Designing a minibinder for a Chloroflexota cyclase

The target is a cyclase from Chloroflexota, or possibly one domain of it: MDMYVIARLKSSYENWEDFFNSDPLSRSNFCDAEKTKTGKIGERSAFIALFDVDERKLSEHLSNNIFEEAYEPYVEAHEIYGLNPTFRLN

The starting minibinder is: MSLSEEERAQLIRIAGKLFMEAENEEQRDVAIEMLELILEAKYAELLHEKISSRKSSEELSKMSVEELAELVSKVIEEVKARQ

Modelled complex:
């Protein structure tokens, strides 16, 4: 499944983007990391597009204590929006 | 709270599609502006009202990126004029 994520950030978008692009937790484990795209919504907000996501693995990734600790300095919250087959606008 | 989770998700999907399919900076800026407005509850509700009054979900799914950017840009202007 493809997904959009809104990340609400604790610090600057640019600081988060550097962290996210370093890919410390290996996004390829739950999605097509090569297709991932990010964008700045504002100073404290990021847009993330994920492709070919394994929904269960992503949920485990975001709720895992190890992953939570890695994101904690950068991300206050993730809002996840699935792009299911019946939503034809995307 | 008058905007359902499903209605908010529809807005995010519209803006995200526009962001991902944008062919130039102008179209991408429209998508970013829509996303910024969605983050504020009062604008999200008004955006949803203005978009759904113009196009059905099916009609939106058939629109080109250029058509979608024009629609969203027009709606953004209307929402901002209401401030």
């Amino acid at each position: 499944m493809d997904m959009y994520v809104i990340a609400r950030l604790k610090s600057s978008y640019e600081n988060w983007e550097d962290f996210f692009n370093s890919d410390p937790l290996s996004r390829s484990n739950f999605c097509d990391a090569e297709k991932t795209k990010t964008g700045k919504i504002g100073e404290r907000s990021a847009f993330i597009a994920l492709f070919d996501v394994d929904e269960r693995k992503l949920s485990e990734h975001l709720s895992n204590n190890i992953f939570e600790e890695a994101y904690e300095p950068y991300v206050e919250a993730h809002e996840i929006y699935g792009l299911n087959p019946t939503f034809r606008l995307n | 709270m008058s905007l359902s989770e499903e209605e908010r998700a529809q807005l995010i999907r519209i803006a995200g599609k526009l962001f991902m399919e944008a062919e130039n900076e102008e179209q991408r800026d429209v998508a970013i502006e829509m996303l910024e407005l969605i983050l504020e509850a009062k604008y999200a509700e008004l955006l949803h009202e203005k978009i759904s009054s113009r196009k059905s979900s099916e009609e939106l799914s058939k629109m080109s990126v250029e058509e979608l950017a024009e629609l969203v840009s027009k709606v953004i202007e209307e929402v901002k004029a209401r401030q």

All structures and binding effects described here are computed rather than measured.

1. How does L60V affect the predicted favourability of binding? It is essentially unaffected. Position 60 is in the binder's fourth helix, where neither leucine nor the smaller valine keeps a lasting contact with the target. The starting design remains the baseline.

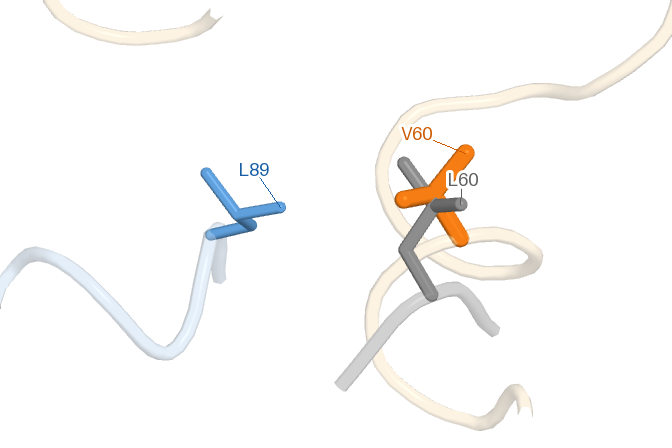
L60V near target L89, with the old side chain in gray, the new one in orange and the target in blue. Dashes in these pictures mark polar contacts in a single prediction; the discussion ignores those that don't recur across predictions.

2. Would L60N impair recognition of the target? Yes, severely, according to the prediction. The mutant has no reliable bound arrangement, and lost contacts cannot explain this, since L60 has no stable ones. With valine tolerated and polar asparagine not, a hydrophobic side chain here may help hold the binder's own fold together.

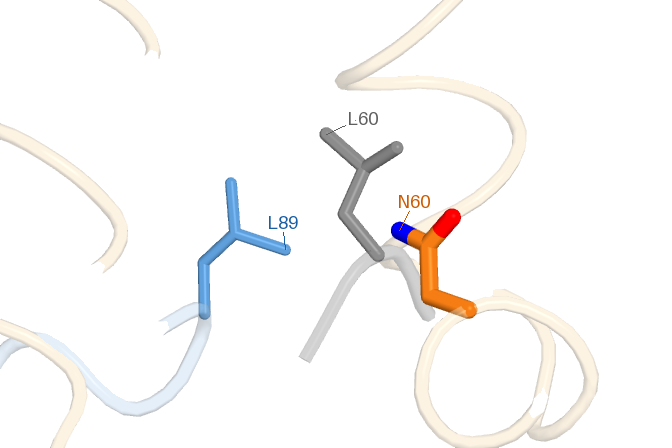
L60N laid onto the earlier design's pose, near target L89.

3. Is the predicted effect of L39K on affinity positive, negative or null? Strongly negative. L39, in helix 2, only grazes target I6, R8, I41 and S45, yet the lysine mutant cannot be placed with confidence. A positive charge probably sits badly between isoleucines and next to an arginine.

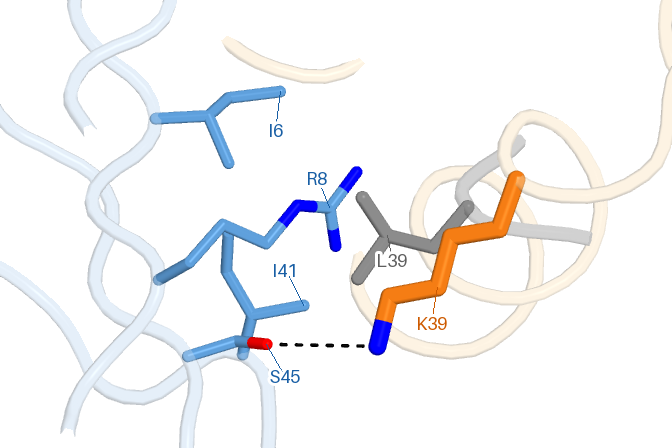
L39K with target I6, R8, I41 and S45.

4. How does E36L compare with the baseline? It probably matches it. Glutamate and leucine at this helix 2 position both rest against target I41. The glutamate's carbon stem may already supply what that contact needs, and the substitution is not kept.

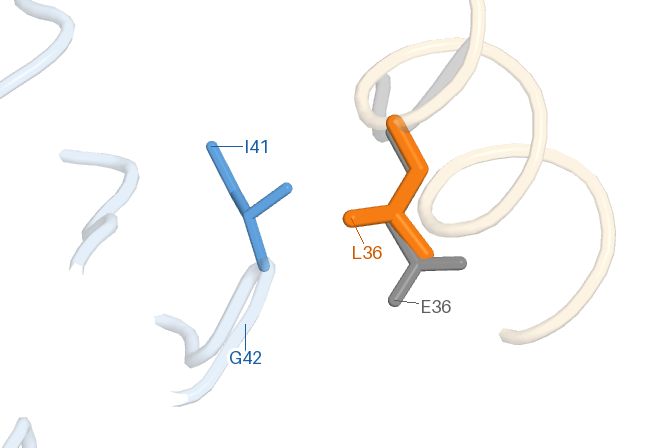
E36L beside target I41 and G42.

5. What does I32L+S61E do to the computed favourability of binding? It goes up, and this mutant becomes the baseline. In helix 2, I32 merely brushes target K40 and I41, whereas L32 settles against G39 and K40. Binder L39 also gains a firmer contact with target I6. Position 61, in helix 4, stays clear of the target with either residue. Leucine's shape may fit better over the strand at G39, though neither substitution is tested alone.

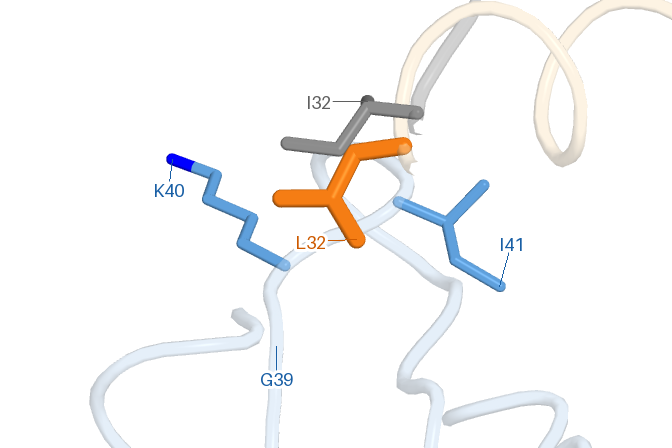
I32L with target G39, K40 and I41.

6. Is it true that I12M+K17H would impair recognition? True, predicted recognition declines. Both positions are in helix 1. M12 retains the isoleucine's contacts with target I6 and Y81 but loses Y4, while H17 keeps the backbone hydrogen bond to Y4 and adds contact with F87. The binder gains contacts around target L89, but its R8 loses a salt bridge to E79, A9 leaves Y81, and R13 loses a hydrogen bond to the G82 backbone. Helix 1 seems to trade its hold on the strand for a poorer one on the loop.

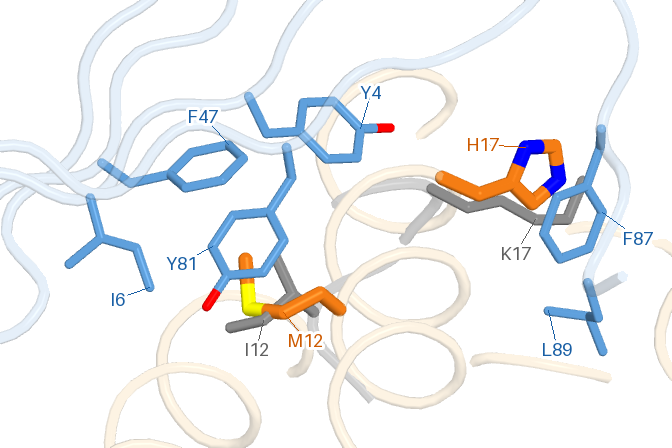
I12M+K17H with target Y4, I6, F47, Y81, F87 and L89.

7. Does R13N+M20E raise modelled affinity, lower it or leave it alone? It leaves it about the same, so the baseline stands. In helix 1, the short N13 gives up the arginine's hydrogen bond to the target's G82 backbone and only skims L83. M20 lies against target Y4, K37, A49 and F51. E20 keeps Y4 and F51 and hydrogen-bonds to Y4 and, through the backbone, K37, but brings its charge near the like-charged D2. Gains and losses may cancel.

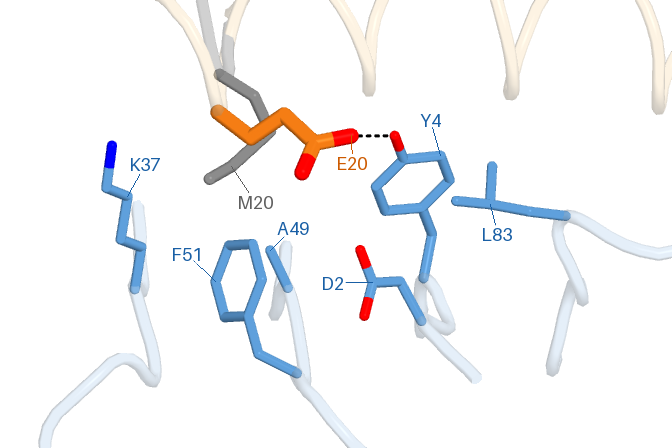
M20E with target D2, Y4, K37, A49, F51 and L83.

8. How does R28V+L32Y measure up to the baseline? It probably falls far short. In helix 2, R28 donates a hydrogen bond to the target's T38 backbone, which valine's side chain cannot do. Y32 still meets target G39 and K40, but the binder shifts position. The lost bond, the bulky ring or both could be responsible.

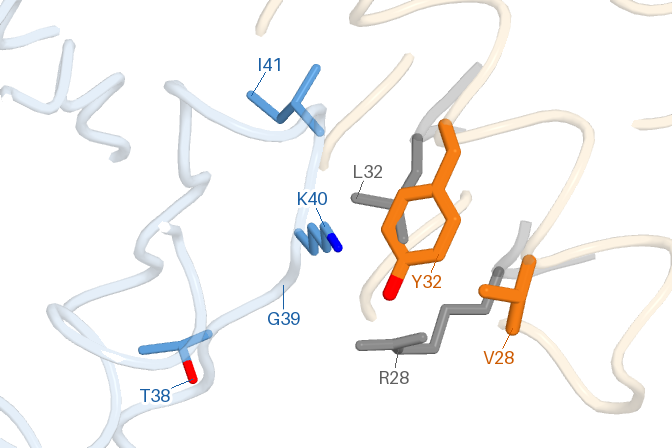
R28V+L32Y with target T38, G39, K40 and I41.

9. How does predicted binding respond to I12W+L39M? It becomes much less favourable. In the baseline, binder I12 nestles against target Y4, I6 and Y81, and L39 against I6 and I41. The mutant yields no trustworthy complex. Tryptophan may be too large for this hydrophobic patch, although methionine could share the blame.

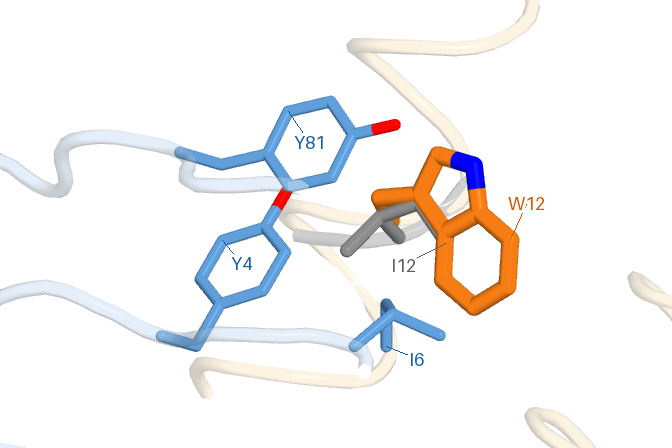
I12W with target Y4, I6 and Y81.

10. Would K17L+L32F make the target harder to recognize? Yes, much harder in the prediction. L17 preserves the backbone hydrogen bond to target Y4. F32 stays on G39 but swaps K40 for F47, and binder M20 loses target A49. Both mutants with a ring at 32 fare badly, which suggests crowding, though each carries a second substitution.

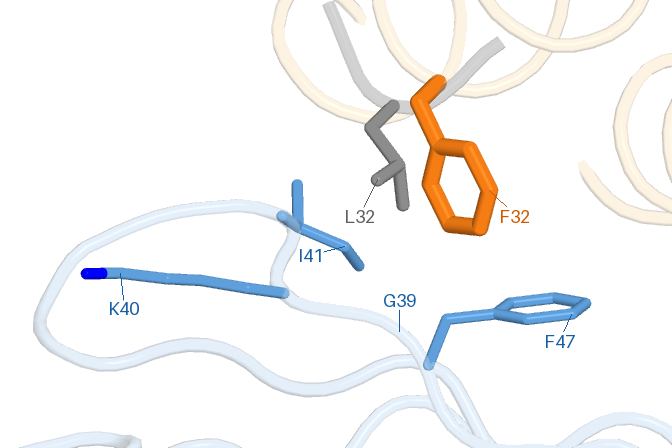
L32F with target G39, K40, I41 and F47.

11. Is M20T positive, negative or null for predicted affinity? Positive, and it joins the baseline. Threonine keeps the contacts with target Y4 and F51, gives up A49, and forms a backbone hydrogen bond to K37. Elsewhere, binder F19 reaches target T38, R13 reaches F87 and S57 reaches L89. A compact side chain that retains some hydrophobic surface may let this end of helix 1 sit more snugly.

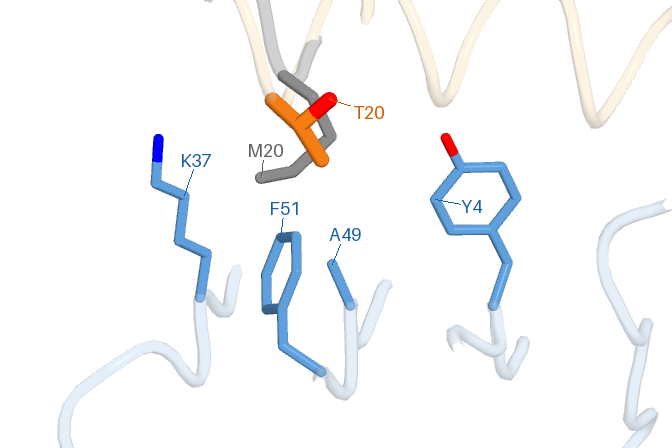
M20T with target Y4, K37, A49 and F51.

12. Where does Q10F stand against the baseline? It probably underperforms. Glutamine and phenylalanine at this helix 1 position both lean on target L89, and binder E36 even gains contact with I41. The contacts do not explain the decline, and Q10 stays.

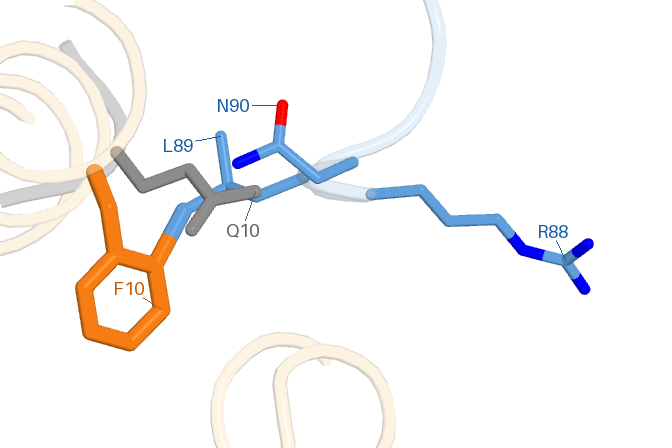
Q10F near target R88, L89 and N90.

13. Which way does K17Y+E36K move the computed favourability of binding? It goes up, giving a new baseline. Y17 keeps the backbone hydrogen bond to target Y4 and exchanges the lysine's contact with F87 for R88 and L89. Binder R13 moves from F87 to L89 and N90, hydrogen-bonding to the N90 backbone, while G16 loses its backbone bond to Y4 and S57 leaves L89. K36, like the glutamate before it, only grazes target I41. Tyrosine's broad ring against the loop is the likelier cause, but the pair is never separated.

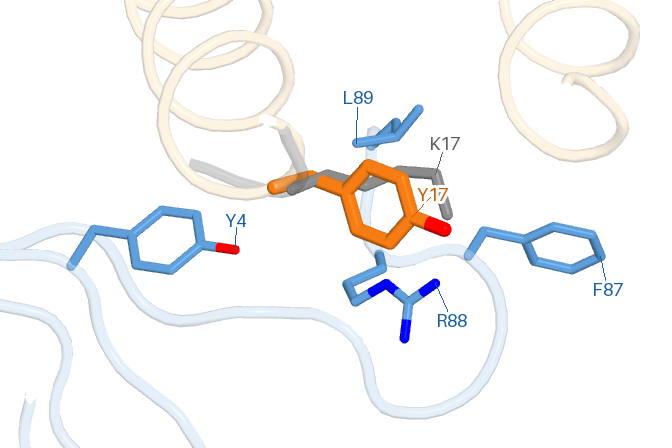
K17Y with target Y4, F87, R88 and L89.

14. Would recognition suffer with T20N+E61D? It would, the prediction says. N20 hydrogen-bonds to target Y4 and keeps the backbone bond to K37, but loses the threonine's close fit against K37 and F51. E61 by now lies along target F87 and L89 and hydrogen-bonds to the backbone of R88 and L89. The shorter D61 engages only R88, through a salt bridge and a backbone hydrogen bond. The new polar bonds apparently fail to repay the lost nonpolar contact.

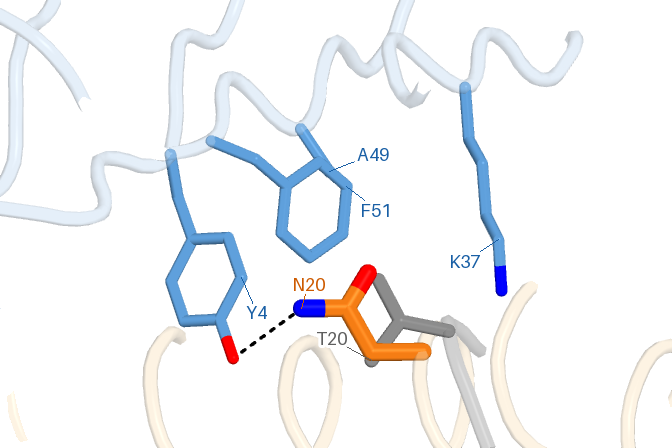
T20N with target Y4, K37, A49 and F51.

15. Is the expected effect of R8K+I12W on affinity positive, negative or null? Sharply negative. Binder R8, in helix 1, forms a salt bridge with target E79 and a hydrogen bond to Y81, despite the target's own R8 nearby, and I12 rests on I6 and Y81. No dependable binding mode emerges for the mutant. Tryptophan at 12 is common to this result and that of I12W+L39M, which points to bulk and leaves the lysine's effect unknown.

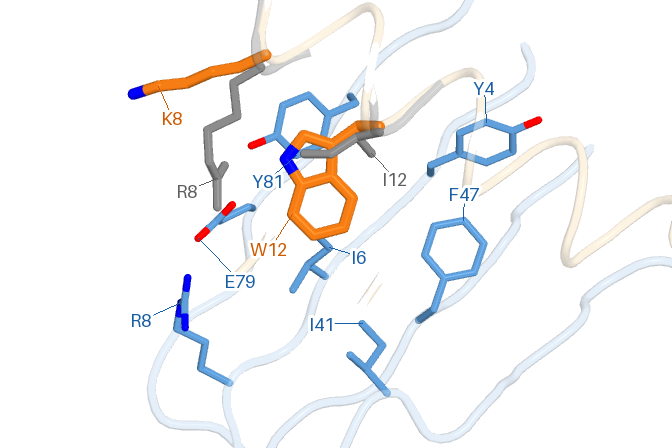
R8K+I12W laid onto the earlier design's pose, with target Y4, I6, R8, I41, F47, E79 and Y81.

16. How does L71F fare against the baseline? It probably matches it and is not kept. Neither residue at this helix 5 position holds on to the target. Binder I12 regains target Y4 while R13 loses Y4 and N90, with no evident net effect.

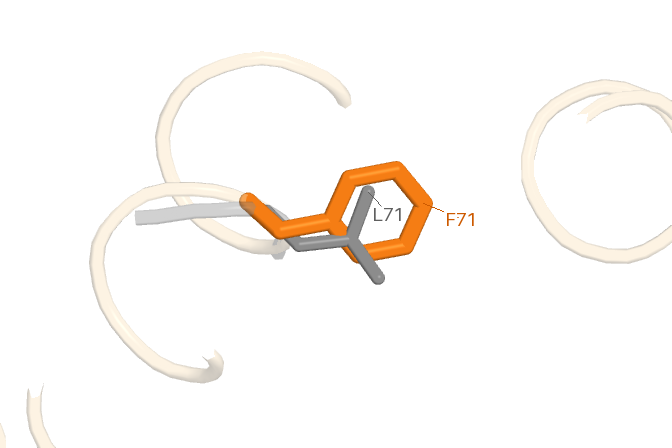
L71F, with no target residue close enough to be drawn.

The best design overall carries K17Y+M20T+I32L+E36K+S61E. It is predicted to bind far better than the start, with a confidently modelled interface.

Its sequence is: MSLSEEERAQLIRIAGYLFTEAENEEQRDVALEMLKLILEAKYAELLHEKISSRKSSEELEKMSVEELAELVSKVIEEVKARQ

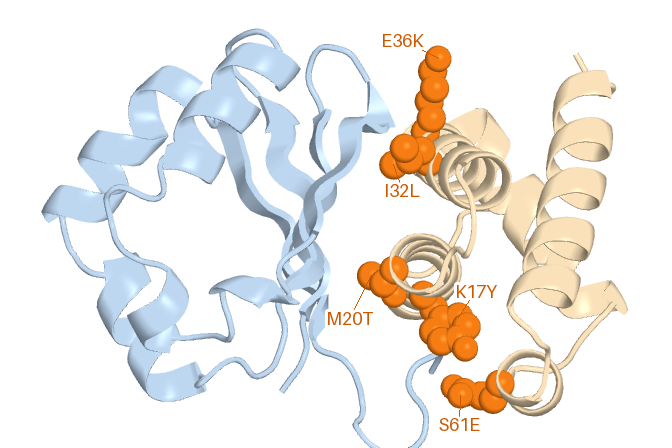
The final complex, with the target in pale blue, the binder in pale orange and side chains that differ from the start as orange spheres.

So what does this target want? On its strands, the predictions favor medium-sized aliphatic side chains from the binder: I12 against target I6 and Y81, L32 over G39, and L35 and L39 around I41. Binder F19 covers target K37 to G39 and F47, and a compact threonine at 20 fits against K37 and F51. Binder arginines provide polar anchors, with R8 reaching target E79 and Y81, R28 the T38 backbone, and R13 the backbone of G82 and N90, though R13 may be replaceable.

At the target's F87 to N90 loop, the favored design offers tyrosine at 17, isoleucine at 14 and a glutamate at 61 long enough to lie along the loop and bond to its backbone. Binder position 36 appears permissive, while 60 seems to need a hydrophobic residue even without a target contact.

The predictions argue against lysine at 39, asparagine at 60 and phenylalanine at 10. With less certainty, since these come only in pairs, they also disfavor tryptophan at 12, aromatic rings at 32, and the combination of asparagine at 20 with aspartate at 61.